Antibody Fv variants against a DUF736 domain-containing protein

Target, a DUF736 domain-containing protein: MSAIGKFQSAGAEIVGEIYTIDIQLQNVRLVREENPANDDAPSHRIYAGRAEIGAAWTKASRENRPYLSLKLDDPSFKAPIFATLFQDEPGEYTLVWSRSRT

Starting Fv, with the heavy and light chains each numbered sequentially: VH: QVQLVESGGGVVRPGRSLRLSCAASGFTFSDYRINWVRQAPGKGLEWVAYISRSSNYIYYRDSVKGRFTISRDDSKNTLYLQMNSLRTEDTAVYYCARARVERSGIFDIILGMDVWGLGTTVTVSS VL: DIVMTQSPLSLSVTPGEPASISCRSSQSLLHINGNYYLDWYLQKPGHSPQLLIYLTSKRASGVPDRFSGSGSGTEYTLKISRVEAEDVGVYYCMQTVTNSYTFGQGTKLEIK

Here is the predicted structure of the unmutated complex.
Amino acid sequence: MSAIGKFQSAGAEIVGEIYTIDIQLQNVRLVREENPANDDAPSHRIYAGRAEIGAAWTKASRENRPYLSLKLDDPSFKAPIFATLFQDEPGEYTLVWSRSRT
Amino acid sequence: QVQLVESGGGVVRPGRSLRLSCAASGFTFSDYRINWVRQAPGKGLEWVAYISRSSNYIYYRDSVKGRFTISRDDSKNTLYLQMNSLRTEDTAVYYCARARVERSGIFDIILGMDVWGLGTTVTVSS
Amino acid sequence: DIVMTQSPLSLSVTPGEPASISCRSSQSLLHINGNYYLDWYLQKPGHSPQLLIYLTSKRASGVPDRFSGSGSGTEYTLKISRVEAEDVGVYYCMQTVTNSYTFGQGTKLEIK
């Protein structure tokens, strides 16, 4: 798996950057969804500037530990990018991606 | 006994360097985020820097960036602050202080700075 | 940086009476994890600071229950229900919601 972003807490938001060969985005923000429509709705929305580029869901690992699962999708992308936000320290996060197995 | 002990303070001229040490005992040093906090004579508290448990995340107040370097050696239970290019406004008592990291829901939390050292005095004067 | 403003800067209290110290921040201290990252510290004369309250309202170990914290958003309060002689010193609020921590300017509490 590969680190494709670095993020940190900035008050009520998580702010950072995403970097791949084709995508270099700064000031990417995860913003908490205050009034989710239902239990399956995302917990966070993801913005790059004015563009909403994705959403995040709270998930549980096999060991019943919660984490954020991100879907990044924008008309400029060839396909959605699915990634996991990994917490390194309180307020410090790494966005990790891995190629799907067959 | 849980304890933090600072050392390395002194009187120096502007532009010189000092290295502060903070020796920890009585707890698992590697489990804690550690801070430097200073207090100028007759003034309030001012946060200087912290270093994460892994040392991968280090932050400084703007006025000391590029001049101060925080580090830790977990094998010696010791925190350091290398202070270069000292200025008169760096004159203060320097405290080290630990903060515990605990898991809370999705995100870990930082508990407050629950143990402080006695401080070491740095005086920067002509 | 987030500016932390305390009021009053000085407080003189009769023993046994309540005291209240306010702390205002220049922006919300709400963290994405749902907590408000506001601590209170007491520095007694001649001593190092000691933690009283963390996460707005949680008392540190060994802190008497006459100390309580409350608040949200940009406004926070430390209350002492009955001031005792040992409570004298300077009280500081501090935010840790960002990676650049900031203290309030301090509130000196004295006994009448």

Every structure and binding outcome described here is a computational prediction, and none has been measured.

1. The first mutant changes heavy-chain Ile106 to His in CDR-H3. The baseline is the starting design, which has no reliable placement on the target, so no contacts can be assigned to Ile106. The change is expected to hurt and is not kept. The mutant cannot be placed reliably either, so there is no structural explanation for the cost of this more polar side chain.

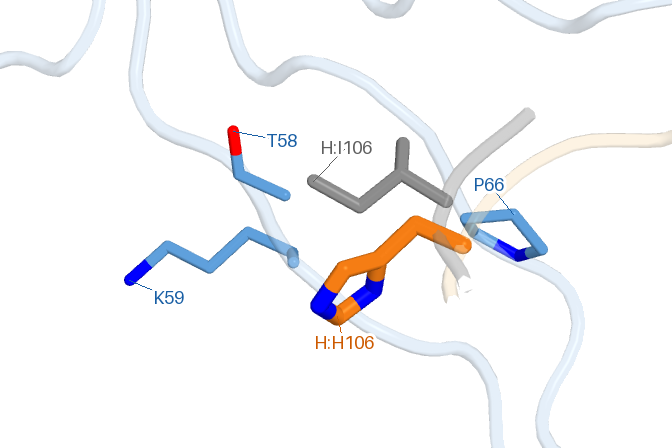
Heavy-chain Ile106 to His, with the old side chain in gray, the new one in orange, and target Thr58, Lys59 and Pro66 in blue. In every panel, a dashed line is a polar contact in that particular model; some don't hold up in repeat predictions, and the text doesn't count them.

2. Heavy-chain Tyr57 to Phe removes a hydroxyl from a CDR-H2 residue whose partners in the baseline are unknown. This mutant is predicted to bind more weakly, and Tyr57 stays. A lost hydrogen bond is chemically plausible, but the modelled complex is too uncertain to show one.

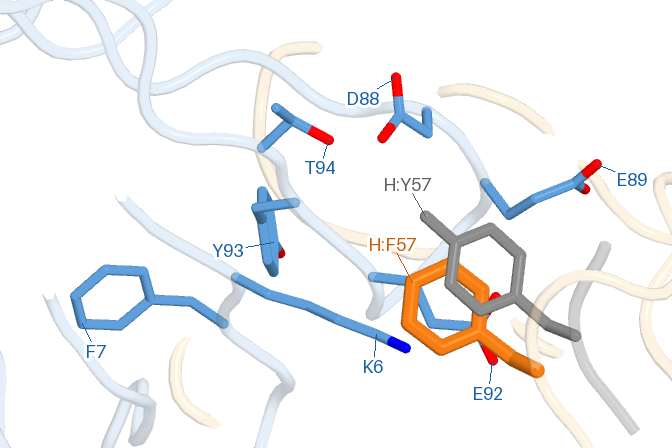
Heavy-chain Tyr57 to Phe, shown with target Lys6, Asp88, Glu89 and Glu92.

3. Heavy-chain Ser52 to Trp and light-chain Ile32 to Tyr put aromatic rings into CDR-H2 and CDR-L1, at positions with no established contacts. Together they are expected to hurt, and both are dropped. The binding mode remains unresolved. Added bulk may be the problem, though neither change can be blamed individually.

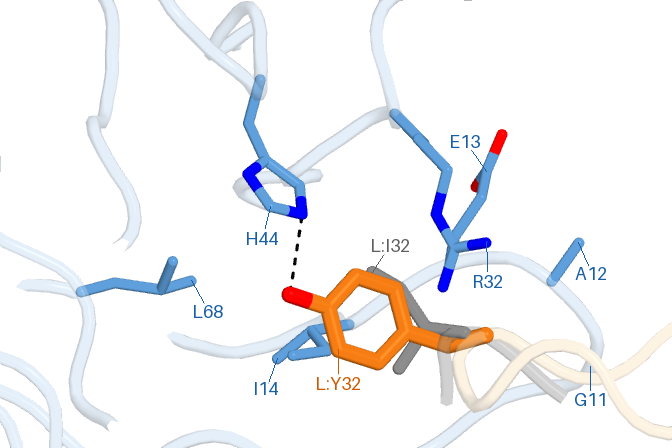
Light-chain Ile32 to Tyr, shown with target Gly11, Ala12, Glu13 and Ile14.

4. Two changes fall in CDR-H3, heavy-chain Arg103 to Lys and Phe107 to Asn, again without known partners for the old residues. Predicted binding is weaker, so the baseline stands. The first change keeps a positive charge and the second gives up an aromatic ring, but with no dependable model of the complex, the cause stays open.

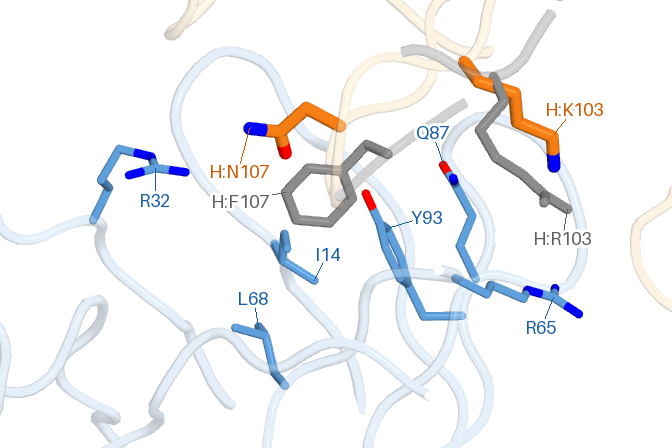
Heavy-chain Phe107 to Asn and Arg103 to Lys, shown with target Ile14, Arg65, Leu68, Gln87 and Tyr93.

5. Heavy-chain Tyr57 to Phe is now paired with light-chain Ile32 to Pro, with the contacts of both old residues still undefined. The pair is expected to hurt and is set aside. This mutant also lacks a trustworthy position on the target. Since the heavy-chain change is unfavorable alone, the result says little about proline itself.

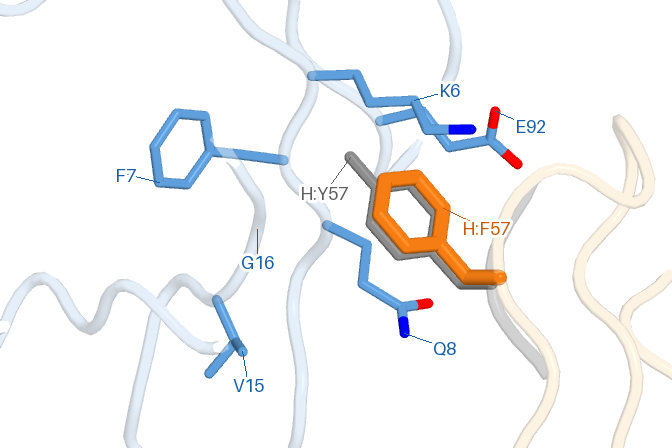
Heavy-chain Tyr57 to Phe, with the old binder laid onto the new pose and target Lys6, Phe7, Gln8 and Glu92 drawn.

6. Light-chain His31 to Asp puts a short, negatively charged side chain in CDR-L1, where the histidine has no assignable contacts. The mutant is predicted to bind far more tightly and becomes the baseline. The Fv now takes a well-defined position, with Asp31 only grazing target Gly11 and Ala12. Such slight contact does not explain so large a gain, and an indirect effect on loop shape or local charge is one possibility.

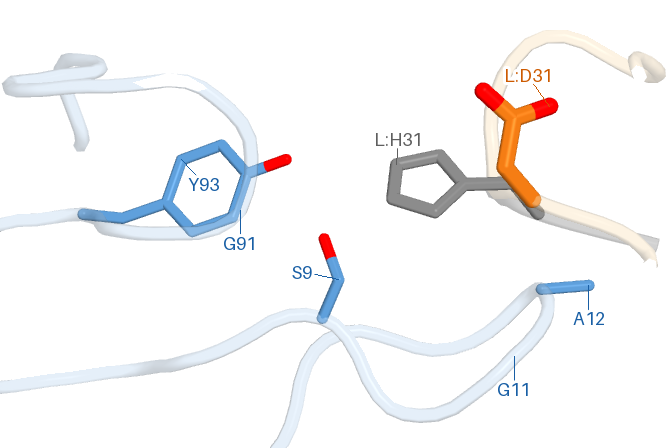
Light-chain His31 to Asp, shown with target Ser9, Gly11 and Ala12.

7. Heavy-chain Arg53 to Lys alters a CDR-H2 residue that forms a salt bridge with target Glu89 in the new baseline. The change is expected to hurt badly, and Arg53 is retained. With lysine, the Fv loses its reliable placement. Positive charge alone appears insufficient, perhaps because the glutamate is better met by the reach and multiple hydrogen-bond donors of arginine.

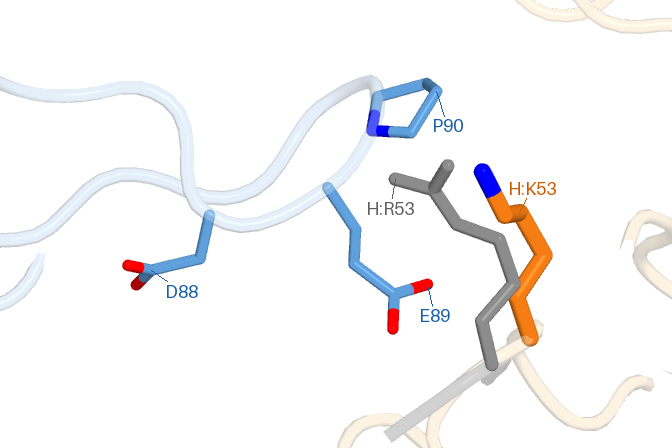
Heavy-chain Arg53 to Lys, shown with target Asp88, Glu89 and Pro90.

8. This mutant combines heavy-chain Tyr57 to Lys and Phe107 to Tyr. Tyr57 hydrogen-bonds to target Lys6 and Asp88 and lies against Asp88, Glu89 and Glu92, while Phe107 rests on target Leu68, Gln87 and Tyr93. Binding is predicted to be far weaker, and neither change is kept. The complex is no longer well defined. Lysine might seem suited to an acidic patch, but it lacks the flat surface of tyrosine. The added hydroxyl at heavy-chain position 107 could also be at fault, and the two effects cannot be separated.

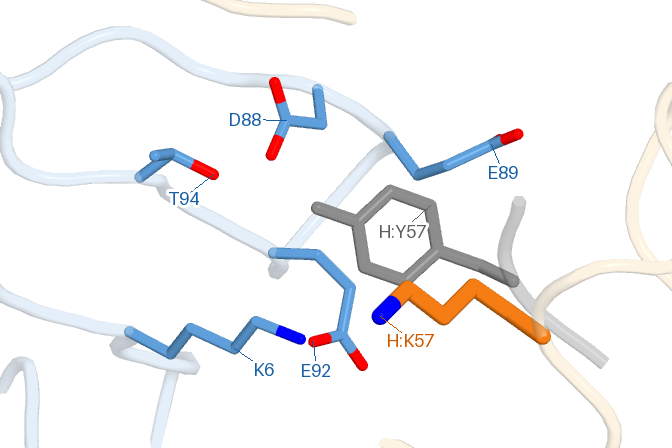
Heavy-chain Tyr57 to Lys, shown with target Lys6, Asp88, Glu89 and Glu92.

9. Heavy-chain Phe107 to Trp enlarges the ring that sits against target Leu68, Gln87 and Tyr93. The change is expected to help and joins light-chain Asp31 in the baseline. Tryptophan keeps those partners and also reaches target Ile14 and Tyr67. The broader indole probably covers this largely hydrophobic stretch of strands more completely than a phenyl ring does.

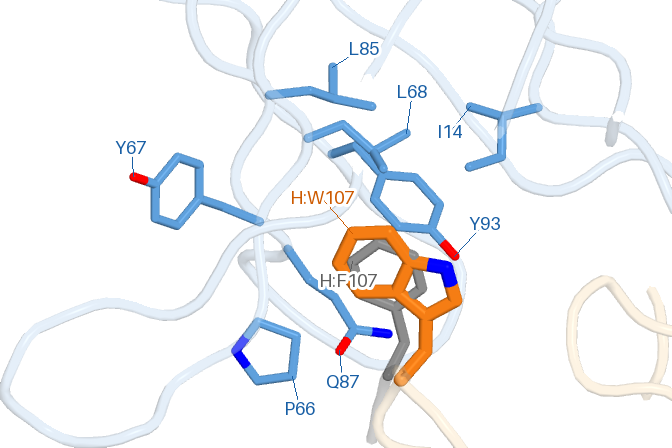
Heavy-chain Phe107 to Trp, shown with target Ile14, Tyr67, Leu68, Gln87 and Tyr93.

10. Heavy-chain Tyr57 to Thr shortens a side chain that, in this baseline, hydrogen-bonds to target Asp88 and lies across Asp88, Glu89 and Glu92. The mutant is predicted to bind far more weakly and is discarded. Thr57 reaches only target Glu92, and a new backbone hydrogen bond between heavy-chain Arg53 and target Glu89 does not make up the loss. Threonine still offers a hydroxyl, which suggests that the length and ring surface of tyrosine are important for spanning this patch.

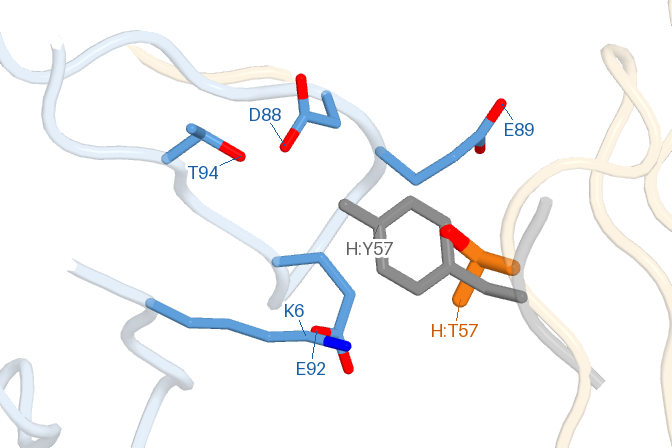
Heavy-chain Tyr57 to Thr, shown with target Asp88, Glu89 and Glu92.

11. Heavy-chain Ile106 to Ala trims a side chain that leans on target Thr58. Predicted binding is about the same, and the baseline keeps isoleucine. Alanine only brushes target Pro66, while heavy-chain Arg103 comes close to the similarly charged target Arg65. The isoleucine contact with Thr58 therefore seems to contribute little.

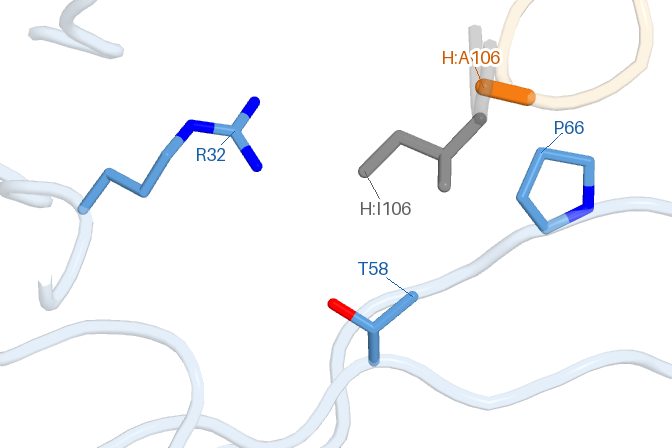
Heavy-chain Ile106 to Ala, shown with target Arg32, Thr58 and Pro66.

12. In CDR-H1, heavy-chain Arg33 to Trp replaces a residue that makes a salt bridge with target Glu89 and a hydrogen bond to the backbone of target Pro90. This is expected to hurt severely, so Arg33 remains. The mutant has no dependable binding mode. Tryptophan cannot form the salt bridge, and its rigid bulk may fit poorly where the flexible arginine lies.

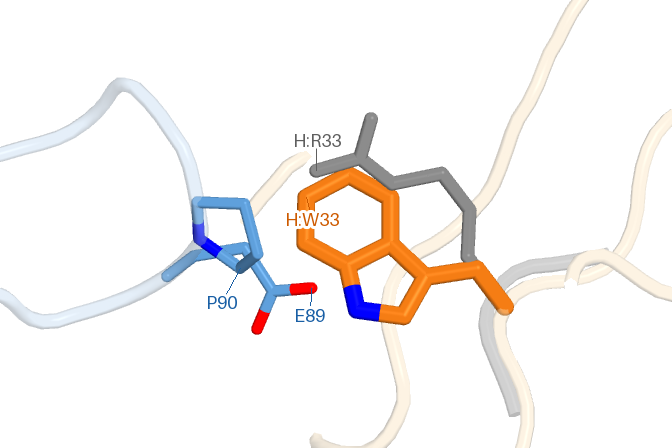
Heavy-chain Arg33 to Trp, with the mutant laid onto the earlier design's pose beside target Glu89 and Pro90.

13. Heavy-chain Ile106 to Leu comes with light-chain Tyr37 to Thr. Ile106 contacts target Thr58, whereas Tyr37, in CDR-L1, has no consistent target partner. The mutant is predicted to bind more tightly, and both changes enter the baseline. Leu106 meets target Pro66 as well as Thr58. Thr37 makes no lasting contact either, but light-chain Ile32 now reaches target Ser9. The different branching of leucine may suit the surface, or the smaller threonine may let CDR-L1 settle closer. Neither change is tested alone, so the credit belongs to the pair.

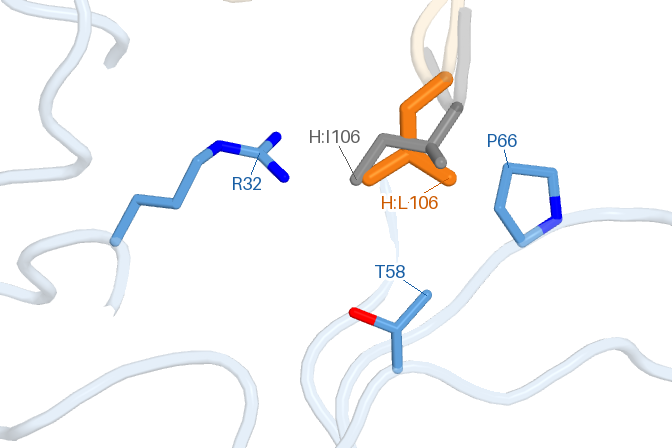
Heavy-chain Ile106 to Leu, shown with target Arg32, Thr58 and Pro66.

14. Heavy-chain Ile109 to Leu reshapes a CDR-H3 side chain that only skims target Pro90. The change is expected to make little difference and is not adopted. Leucine sits just as lightly on Pro90, and heavy-chain Trp107 loses its contact with target Ile14 at no evident cost. Side-chain shape probably matters little at so marginal a position.

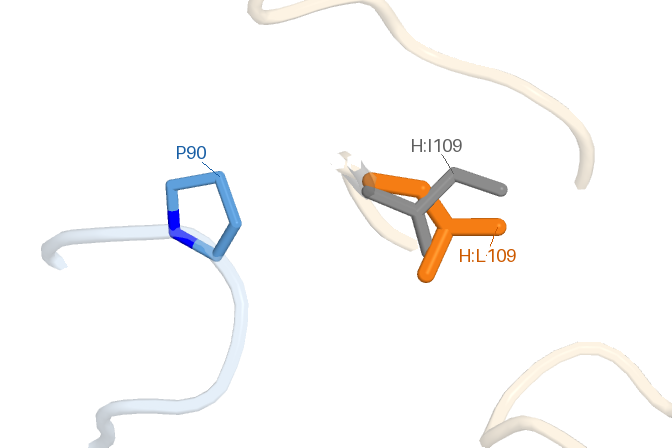
Heavy-chain Ile109 to Leu, shown with target Pro90.

15. Heavy-chain Asp108 to Thr removes the charge from a residue that makes a backbone hydrogen bond to target Gln87. The mutant is predicted to bind about as tightly as the baseline, which stays as it is. The hydrogen bond persists, as is reasonable for a main-chain interaction. Threonine also settles against target Pro90, but this added contact brings no clear benefit.

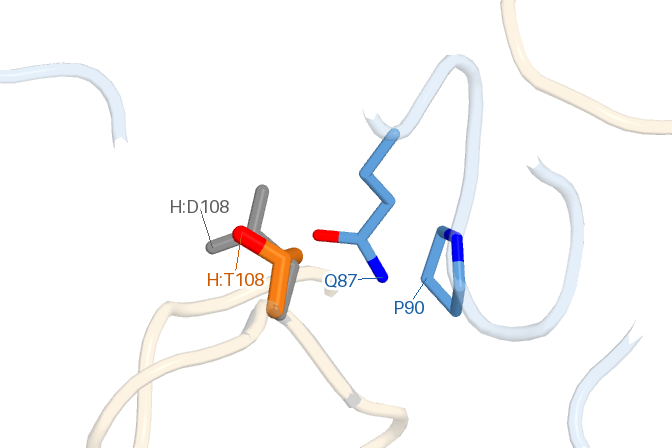
Heavy-chain Asp108 to Thr, shown with target Gln87 and Pro90.

16. Heavy-chain Ile109 to Asn puts a polar amide where isoleucine makes glancing contact with target Pro90. The expected effect is neutral, and Ile109 stays. Asparagine is similarly marginal at Pro90, while light-chain Ile32 gains a backbone hydrogen bond to target Arg32. Tolerance of both leucine and asparagine suggests that the side chain at heavy-chain position 109 carries little of the interface.

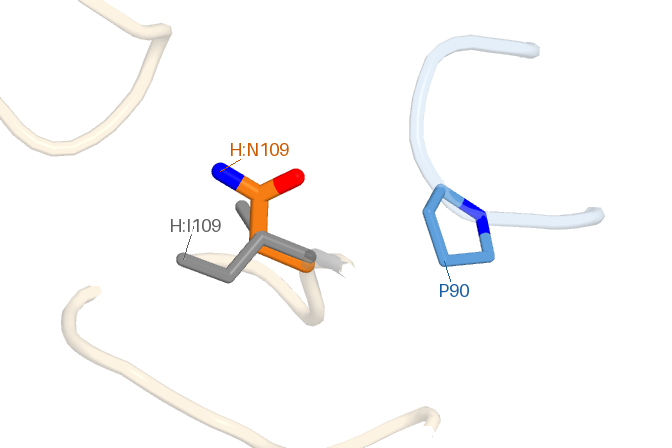
Heavy-chain Ile109 to Asn, shown with target Pro90.

17. Heavy-chain Leu106 to Gln and light-chain Leu30 to Thr make two hydrophobic positions polar. Leu106 lies against target Thr58 and Pro66, and Leu30 against target Ala12. Predicted binding is essentially unchanged, and both leucines are retained. Gln106 hydrogen-bonds to target Arg32, Thr30 only grazes target Gly11 and Ala12, and light-chain Ile32 loses its contact with target Ser9. The new hydrogen bond may offset the lost packing, or all of these contacts may be minor.

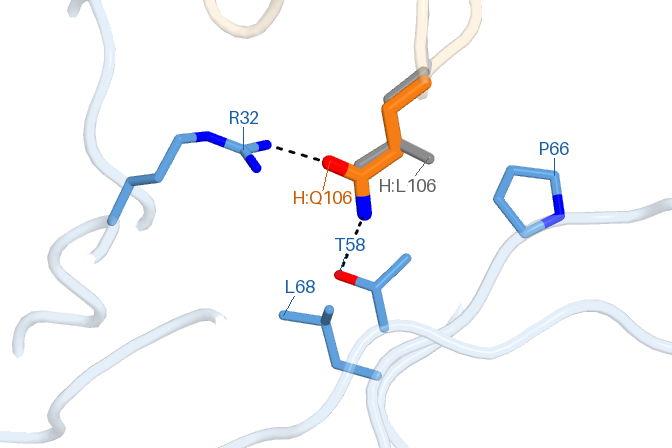
Heavy-chain Leu106 to Gln, shown with target Arg32, Thr58, Pro66 and Leu68.

18. Heavy-chain Arg33 to Tyr is combined with light-chain Asn99 to Gln in CDR-L3. Arg33 pairs with target Glu89 and hydrogen-bonds to the Pro90 backbone, while Asn99 brushes target Gln8 and Glu92. The pair is expected neither to help nor to hurt, and the baseline holds. Tyr33 hydrogen-bonds to target Glu89 and lies against Glu89 and Pro90, and Gln99 makes faint contact with target Gln8, Ser9, Gly91 and Glu92. Heavy-chain Trp107 loses touch with target Ile14, as does light-chain Ile32 with target Ser9. Unlike tryptophan, tyrosine may fit here and replace the salt bridge with a hydrogen bond and packing, although compensation from Gln99 cannot be excluded.

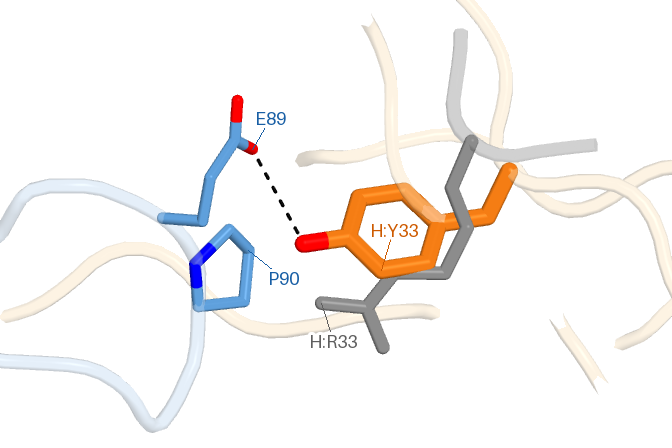
Heavy-chain Arg33 to Tyr, shown with target Glu89 and Pro90.

The best design overall is mutant 13, which carries light-chain His31 to Asp and Tyr37 to Thr, along with heavy-chain Ile106 to Leu and Phe107 to Trp. It is predicted to bind far more tightly than the starting design, and its modelled interface is well defined.

Its sequence is: VH: QVQLVESGGGVVRPGRSLRLSCAASGFTFSDYRINWVRQAPGKGLEWVAYISRSSNYIYYRDSVKGRFTISRDDSKNTLYLQMNSLRTEDTAVYYCARARVERSGLWDIILGMDVWGLGTTVTVSS VL: DIVMTQSPLSLSVTPGEPASISCRSSQSLLDINGNYTLDWYLQKPGHSPQLLIYLTSKRASGVPDRFSGSGSGTEYTLKISRVEAEDVGVYYCMQTVTNSYTFGQGTKLEIK

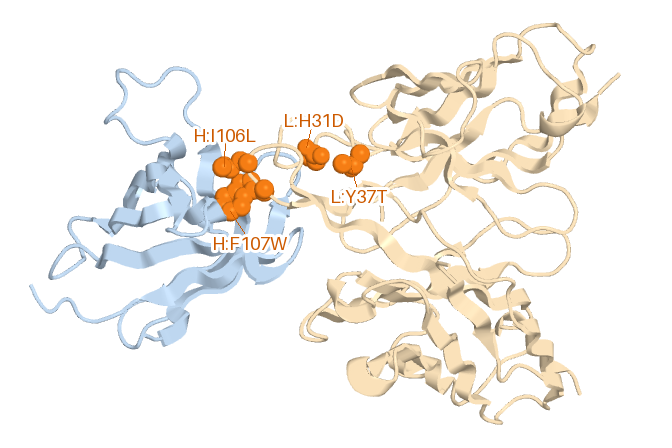
The whole final complex, with the target in pale blue, the binder in pale orange, and the side chains that differ from the start as orange spheres.

The predictions favor a binder that surrounds the target's acidic stretch from Asp88 to Glu92 with long, hydrogen-bonding side chains. Heavy-chain Arg33 and Arg53 both form salt bridges with target Glu89, with heavy-chain Ser52 alongside. Heavy-chain Tyr57 spans the acidic residues, Tyr59 hydrogen-bonds to target Gln8 and Glu92, and heavy-chain Val101 and Ile110 rest on target Pro90. Arginine is preferred at heavy-chain position 53 and tyrosine at 57, while position 33 appears to accept either, at least alongside light-chain Gln99.

On the strands nearby, the predictions favor a large aromatic residue at heavy-chain position 107, where tryptophan covers target Ile14, Pro66, Tyr67, Leu68, Gln87 and Tyr93. Heavy-chain Arg103 adds a hydrogen bond to the backbone of target Asn64 and contact with Pro66. In the light chain, aspartate is strongly favored over histidine at position 31 despite its slight contact. Its hydrophobic neighbors Leu30 and Ile32 meet the target around Ala12, and Ile32 makes a main-chain hydrogen bond with target Gly11. Heavy-chain Leu106 and light-chain Thr37 are best kept together, though heavy-chain positions 106, 108 and 109 all tolerate some variation.

The single changes the predictions argue against are all in the heavy chain: lysine at 53, threonine at 57, tryptophan at 33 and, on the less certain evidence of the starting design, phenylalanine at 57 and histidine at 106. Around target Glu89, even a change that preserves a charge or a hydroxyl can sharply weaken predicted binding, so the reach and shape of these side chains are worth preserving too.